Engineer: The target is a bacterial FAS1-like dehydratase domain-containing protein.

Target sequence: MFPLPDSYASFKIKRLLNFRSRRISVQSLQTQFPNFIGAEAEPPRVARYAVNEAMIRNWVEAHDDRNSIYVDAEAARSTGRRDVVCPPAMISTWVMAGYRRYRQVQQLRADGASEDFAYSRLLGLLDEAGYTSVVATNVEQEYFAELSPGDHVTAYFTIEAISPFKQTALGHGCFITLFKKYVDQDGKTLVEERFRLLRFKPDAQTDTKPEAQEVIA

Starting minibinder: GKPLFESADAKLEKIGDKMKLTLTVIYDNGGIEYSITMPAETSKEKAKSYIDALEENMIIELKKVLSPEQVEKAKKKIKEKLKELKEEVEAQ

Predicted structure:
């Protein structure tokens, strides 16, 4: 087993400065949005392990999935596949950073610091301006290819879009679209995902609930 | 407090040479829509595996918003709607 290199621990670290004496206007924020659009949201995530039968079997057992193509190579071959295939739901599982990385991030936050990636900087600016609430609104995926044991996943992350600020039923805010691209060891596209979220200030007093369509769209 | 689950719905659409599966969940101050697009000729077996992915990924997002009790209410309705969607796929 080959652990993730400690070189990922060499990612830039920026201590959060005390910004209580500074206020960031909506106009100042919006002038900075073009600097983030198209940027690498975070460094690529290289899977810690190749796709393997042990993890697939654990997933299948945990979800009581009875599809034999995930665990029986002869069943998979009878469908024209060379080997068992990975369940589609596992696509993000292969690039999970693991407990060590989770602990590192939590320690940075406890020390008043954060990872210094484009997405972290964008969120920091929004937090400073009071846009601290978040909800997911849309996720769109397209699947292009299957995975089998021995394949190796890498995920790339891009800030694809940031909307202008506007008043929504949940509060004043903007929408962010993150693009995630999963590729195999040959650079073949496996999955493309667009994750859209609203980052907002809740209205102090609202007597009406938003219509779901207004928030989703 | 935390929002209250209201409804779930699922649909299959053909759009040009593609097929799109959509799961929409509404709660009292918002909602989440999750879709998966694939070629229209995707096998029934593959399409059903993508329906399983819709379910798993939607539940992950709902846990960030809803209380555990409301997540369980949503899971029950989602399972019902996705069973219907799988039947629709099989009938293709």
């Amino acid at each position: 087993m080959f652990p993730l290199p400690d070189s990922y621990a060499s990612f830039k670290i920026k201590r959060l400065l005390n910004f209580r004496s500074r206020r960031i206007s909506v106009q100042s924020l919006q002038t900075q949005f073009p600097n983030f659009i198209g940027a690498e949201a975070e460094p690529p995530r290289v899977a810690r392990y190749a796709v393997n039968e042990a993890m697939i079997r654990n997933w299948v057992e945990a979800h009581d999935d009875r599809n034999s193509i995930y665990v029986d190579a002869e069943a998979a071959r009878s469908t024209g596949r060379r080997d068992v295939v990975c369940p589609p739901a596992m696509i993000s599982t292969w690039v999970m950073a693991g407990y060590r990385r989770y602990r590192q991030v939590q320690q940075l936050r406890a020390d008043g610091a954060s990872e210094d990636f484009a997405y972290s900087r964008l969120l920091g600016l929004l937090d400073e301006a009071g846009y601290t609430s978040v909800v997911a609104t849309n996720v769109e995926q397209e699947y292009f290819a299957e995975l089998s044991p021995g394949d190796h996943v890498t995920a790339y992350f891009t800030i694809e879009a940031i909307s202008p600020f506007k008043q929504t039923a949940l509060g004043h805010g903007c929408f962010i679209t993150l693009f995630k691209k999963y590729v195999d060891q040959d650079g073949k596209t496996l999955v493309e995902e667009r994750f859209r979220l609203l980052r907002f200030k809740p209205d102090a007093q609202t007597d009406t609930k938003p219509e779901a369509q207004e928030v989703i769209a | 407090g935390k929002p209250l689950f209201e409804s779930a719905d699922a649909k299959l659409e053909k759009i040009g040479d593609k097929m799109k599966l959509t799961l929409t969940v509404i709660y009292d101050n918002g909602g989440i829509e999750y879709s998966i697009t694939m070629p229209a000729e995707t096998s029934k077996e593959k399409a059903k595996s993508y329906i399983d992915a819709l379910e798993e990924n939607m539940i992950i997002e709902l846990k960030k918003v809803l209380s555990p009790e409301q997540v369980e209410k949503a899971k029950k309705k989602i399972k019902e709607k996705l069973k219907e969607l799988k039947e629709e796929v099989e009938a293709q």

Analyst: Every structure and effect on binding here comes from computation, not experiment.

Engineer: Would G30W/G31I/Y50G make the binder hold the target any differently?

Analyst: Yes, far more weakly in prediction, with no reliable pose. The binder's strand glycines lie near target V215 and I216, where bulk may not fit. Glycine at helix position 50 also removes the ring resting on target P88 and Y143.

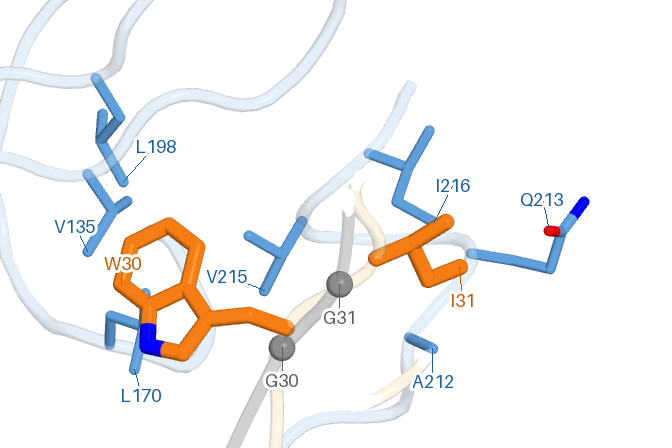
G30W and G31I overlaid on the earlier pose near target V215 and I216, with old side chains gray, new ones orange and target residues blue. Throughout, dashed lines are the polar contacts of just the one model drawn; a bond that most other predictions lack is treated as absent in the text.

Engineer: Should I prioritize M19R/Y34I?

Analyst: No, predicted binding falls sharply and placement becomes uncertain. Binder M19 has no lasting contact, but Y34 lies against target V139 and Q141 and hydrogen-bonds to the latter. Isoleucine's side chain cannot make that bond, though either mutation could be responsible.

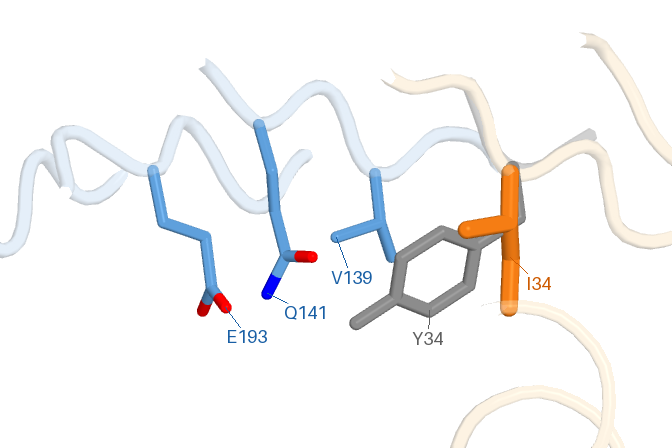
Y34I overlaid on the earlier pose beside target V139 and Q141.

Engineer: Briefly: K18R/I36P and binding?

Analyst: Severely impaired in the model, with no trustworthy pose. Arginine could preserve binder K18's salt bridge to target E142. I suspect proline, which replaces the isoleucine touching target Y143 and probably distorts the strand that pairs with the target's backbone.

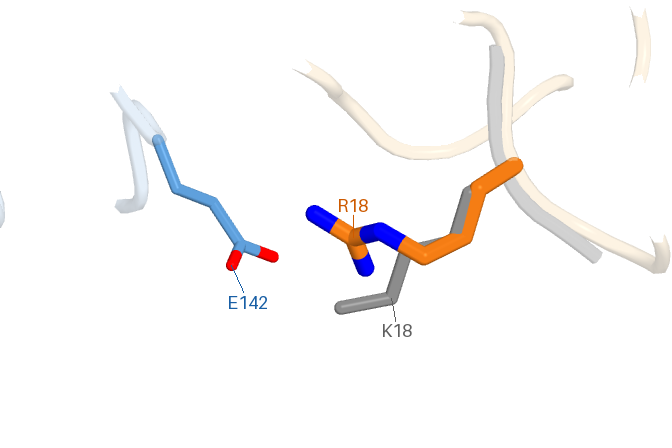
K18R overlaid on the earlier pose beside target E142.

Engineer: Would M19K/Y27L/Y34I change binding?

Analyst: Yes, it is predicted to be much weaker, again without a dependable pose. Neither binder M19 nor Y27 steadily touches the target, so losing the ring over target V139 is a plausible cause, but Y34I is again not isolated.

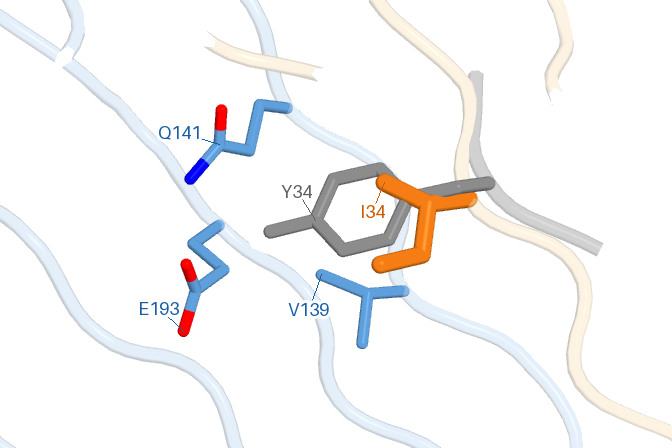
Y34I beside target V139, Q141 and E193.

Engineer: Is G31L/E33P/E56S worth prioritizing?

Analyst: No, expected binding drops. Binder E33 makes backbone hydrogen bonds to target T137 and V139. Proline lacks an amide hydrogen and keeps only the V139 link. On the helix, the shorter S56 loses the hydrogen bond to target H63, while L31 merely grazes target A136.

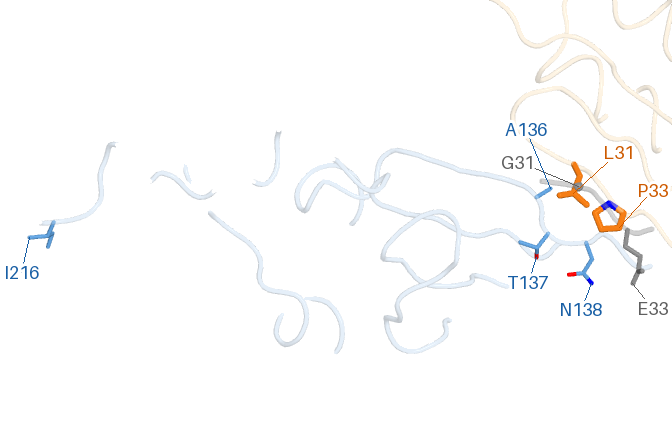
E33P and G31L near target A136, T137 and N138.

Engineer: Briefly: L4G/Y34H/S43D?

Analyst: It improves predicted binding and becomes the incumbent. Binder loop position 43, previously without steady contact, gains a salt bridge to target R81. H34 is a smaller polar ring that still touches target V139 and bonds to Q141, and position 4 stays uninvolved. The new charge pair may explain the gain, but the mutations come together.

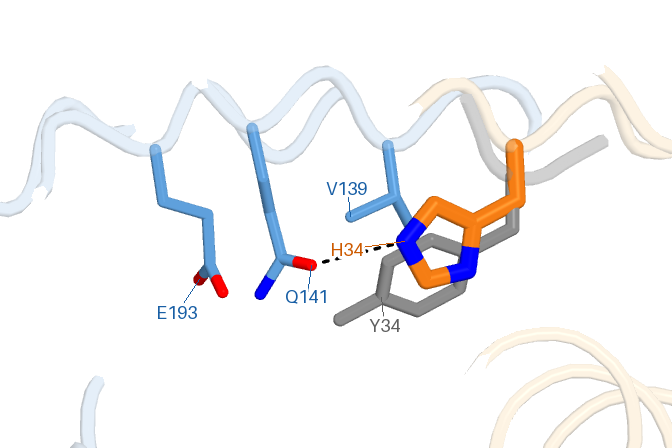
Y34H beside target V139 and Q141.

Engineer: Would E61Q/V65G bind differently from that incumbent?

Analyst: Yes, far more weakly, by prediction. On the binder's helix, E61 rests against target A136 and F195, and V65 against target V135. Q61 only brushes A136 and G65 loses its contact, probably leaving this hydrophobic patch poorly covered.

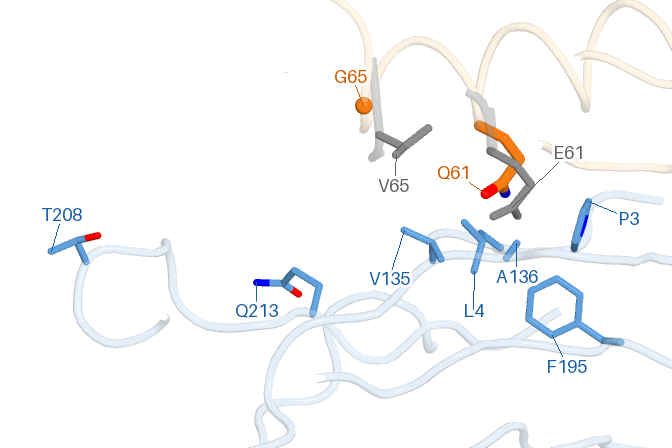
E61Q and V65G near target V135, A136 and F195.

Engineer: Should I prioritize K2Y/K64Y?

Analyst: There is no particular reason to; computed binding is about the same. Neither binder position holds a contact before or after. Binder H34's bond to target Q141 disappears, which suggests it is dispensable.

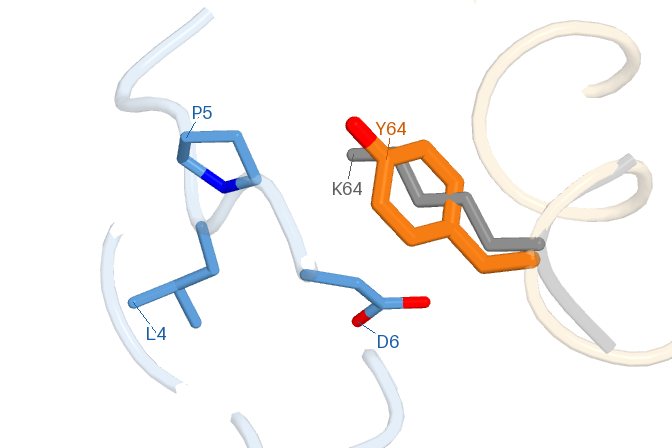
K64Y near target L4, P5 and D6, with the old binder overlaid on the new pose.

Engineer: In short, H34I/E45H/S49R?

Analyst: It badly impairs modelled binding, and no convincing pose emerges. Binder S49 hydrogen-bonds to target D65 and Y70 beside P88, a niche that may be too tight for arginine. The binder also loses its ring at 34, while E45 has only a faint contact with target N67 to lose.

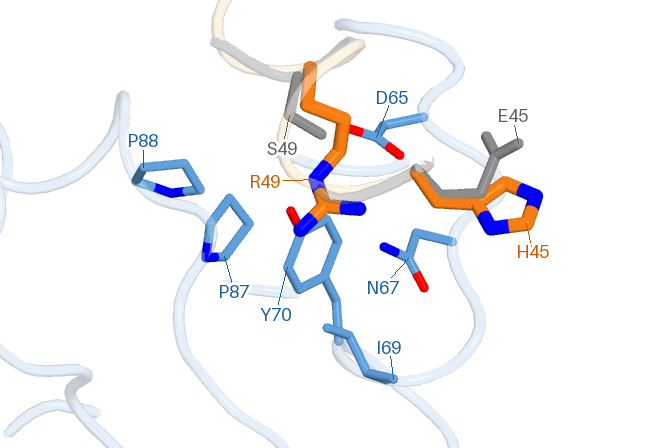
S49R and E45H overlaid on the earlier pose near target D65, N67, Y70 and P88.

Engineer: Would Y27F/E61P make a difference?

Analyst: Yes, predicted binding is much weaker and the binder shifts. F27 loses marginal contacts with target V135 and L170, and P61 leaves target A136 and F195. Proline may bend the helix, which would fit binder E56 losing its bond to target H63.

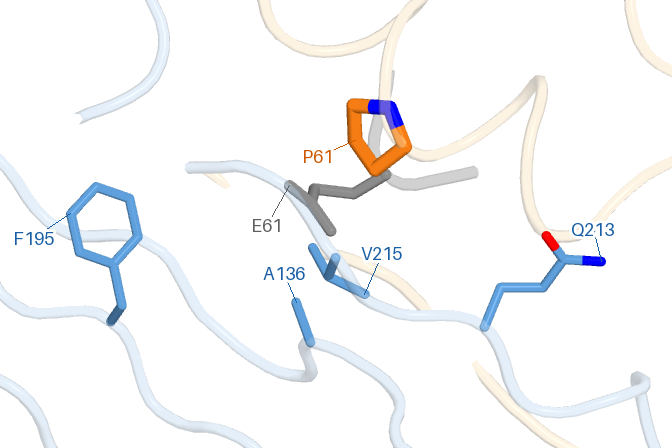
E61P near target A136 and F195.

Engineer: Does I32T/H34Y deserve priority?

Analyst: No, expected binding drops steeply and the pose moves. Binder T32 gains a hydrogen bond to target A136's backbone, while Y34 touches target V139 without bonding to Q141. The starting design accommodates tyrosine, so I suspect the polar threonine, though the contacts don't settle it.

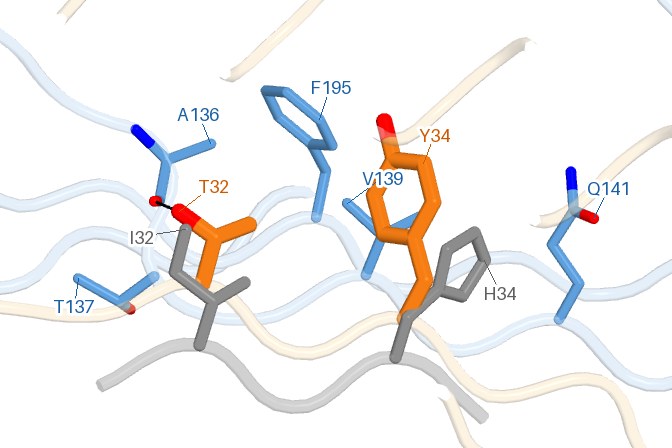
H34Y and I32T near target A136, T137, V139 and Q141.

Engineer: Briefly: I32V/V65W?

Analyst: Greatly impaired, the model says. Binder V32 settles against target T137, and W65 reaches target V134 as well as V135. However, binder N29 loses target A169, and H34 its bond to target Q141. The bulky indole may disturb the surrounding fit.

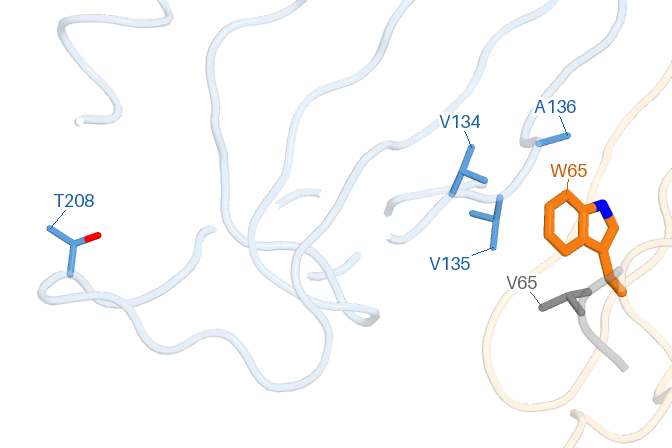
V65W beside target V134 and V135.

Engineer: Would E33D/E61K alter binding?

Analyst: No, the prediction is essentially unchanged. Binder D33 keeps the backbone bonds to target T137 and V139, and K61 lies against target A136 and V139, leaving F195. Tolerating reversed charge suggests that packing matters more at 61, although the similarly long glutamine made little contact there.

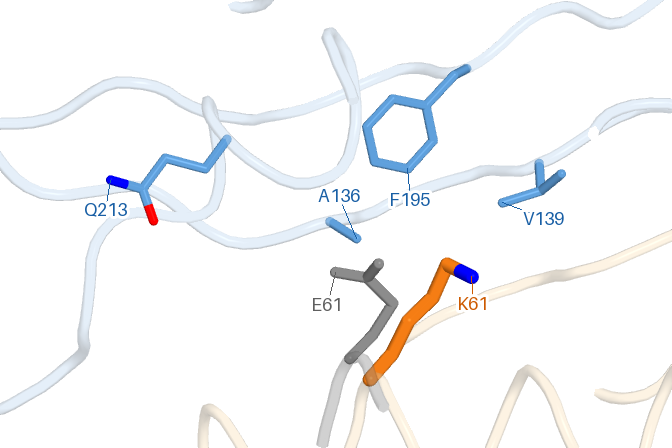
E61K near target A136, V139 and F195.

Engineer: Should I prioritize E33K/T37D/Y50H?

Analyst: No, computed binding falls a long way. The binder moves, and all three positions lose their contacts: backbone pairing at 33 and 37, and the ring against target P88 and Y143 at 50. Aspartate is a poor strand former and may repel target E142, but its share is unclear.

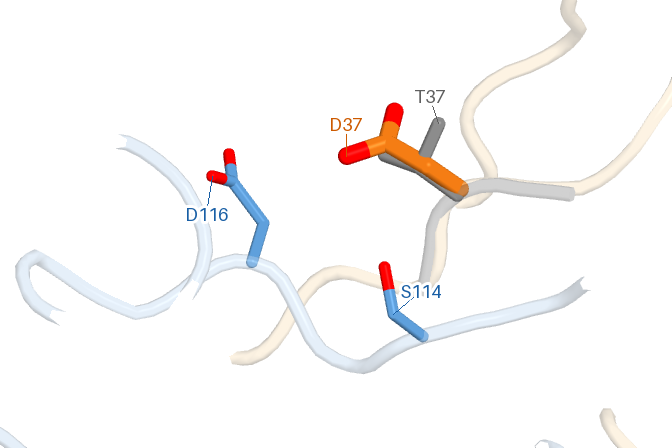
T37D near target S114 and D116, with the old binder overlaid on the new pose.

Engineer: And I32V/M38N, briefly?

Analyst: No real effect is predicted. Before and after, binder position 32 skims target A136 and T137, and 38 skims target Y143. Valine's tolerance here points toward tryptophan as the likelier problem in I32V/V65W.

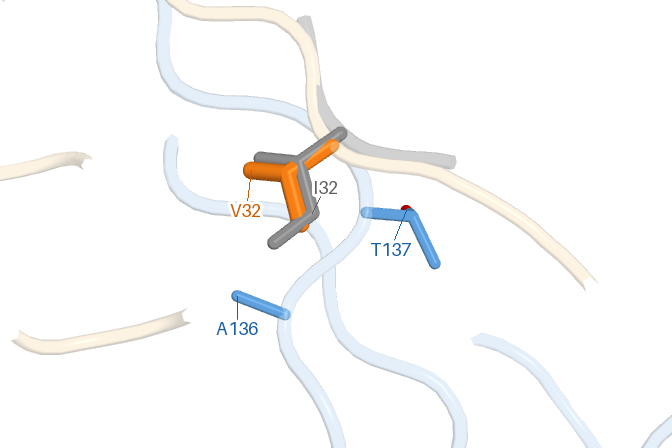
I32V beside target A136 and T137.

Engineer: Would H34E/T37E/A53F bind any differently?

Analyst: Yes, far more weakly in the model, which cannot place it reliably. The binder loses its ring over target V139, puts an acid beside target E142, and adds bulk where A53 just reaches target A89. Repulsion or crowding could each contribute.

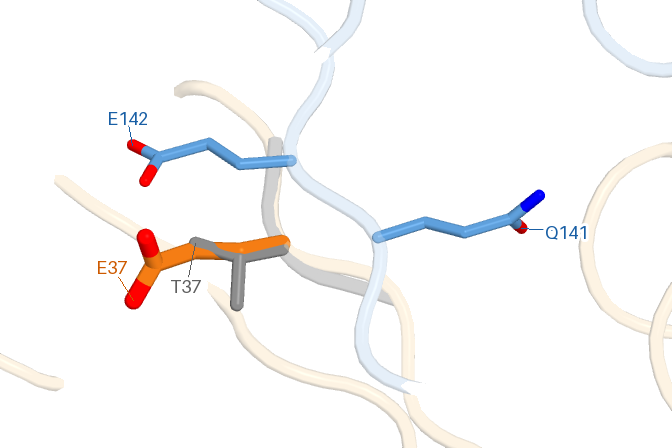
T37E overlaid on the earlier pose beside target Q141 and E142.

Engineer: Should I prioritize K46M/N57Q?

Analyst: Yes, predicted binding rises, making this candidate the incumbent. Binder K46 has a salt bridge with target E146 but sits near the like-charged target R81. Methionine gives up both and nestles against target Y70 and P88, so neutral packing seems to suit this site. Binder Q57 newly grazes target Q141 and may also contribute.

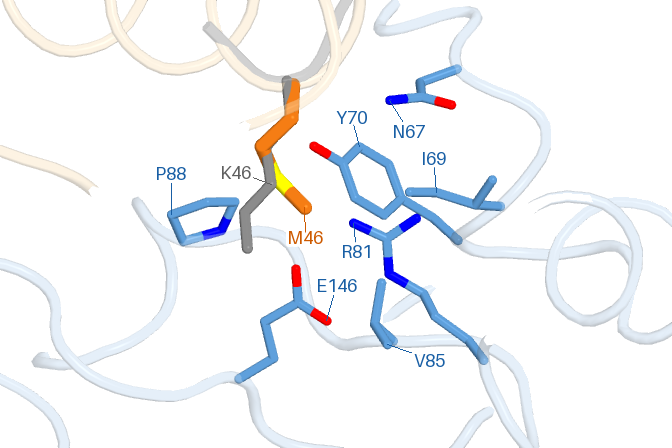
K46M among target Y70, R81, P88 and E146.

Engineer: Briefly: Y27L/T37S?

Analyst: It impairs predicted binding. Binder L27 loses light contacts with target V135 and L170, while S37 keeps its backbone bonds to target Q141 and Y143. Other contacts even appear, so the interface doesn't explain the drop. Both replacements may make the binder's sheet less stable.

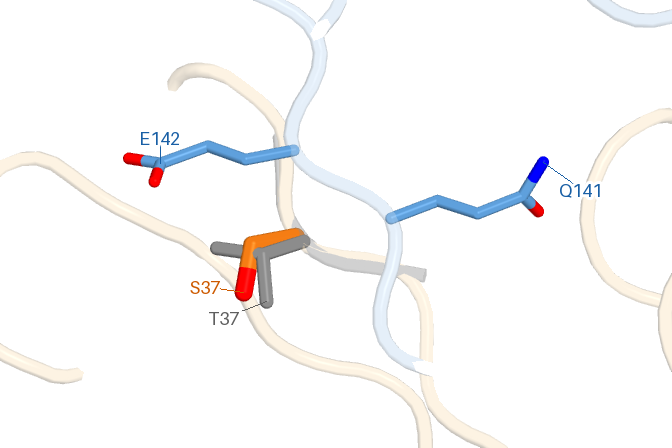
T37S beside target Q141 and E142.

Engineer: Which design is best overall?

Analyst: The one carrying L4G/Y34H/S43D and K46M/N57Q. It has a confidently modelled interface and is predicted to bind far better than the start.

Final sequence: GKPGFESADAKLEKIGDKMKLTLTVIYDNGGIEHSITMPAETDKEMAKSYIDALEEQMIIELKKVLSPEQVEKAKKKIKEKLKELKEEVEAQ

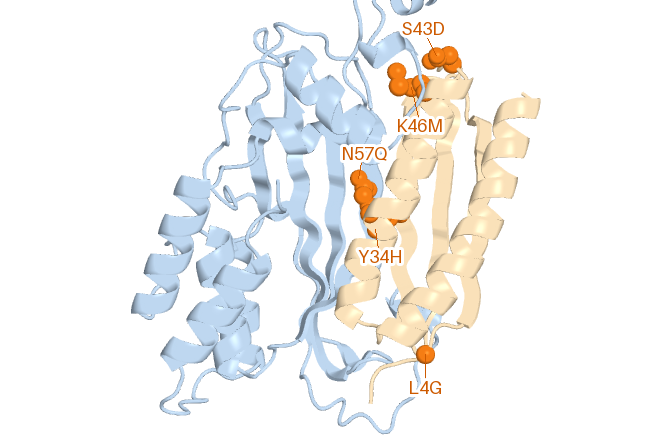
The final complex, with the target pale blue, the binder pale orange and side chains that differ from the start as orange spheres.

Engineer: What does this target want from a binder?

Analyst: The predictions favor a strand whose positions 33, 35 and 37 pair with the target's backbone from T137 to Y143. They favor a polar ring at binder 34 over target V139, isoleucine at 36 against target Y143, and threonine at 37, with binder K18 meeting target E142.

Around target P88, they favor methionine at binder 46, a small hydrogen-bonding serine at 49 and tyrosine at 50, with an acid at 43 facing target R81. Farther along the helix, binder E56 bonds to target H63, glutamate or lysine at 61 covers target A136, and valine at 65 fits target V135.

They disfavor proline in the pairing strand or helix, acids at binder 37, isoleucine at 34, bulk at 30, 31, 49 and 53, and either glycine or tryptophan at 65. These mutations all come in combinations, so each preference is an inference.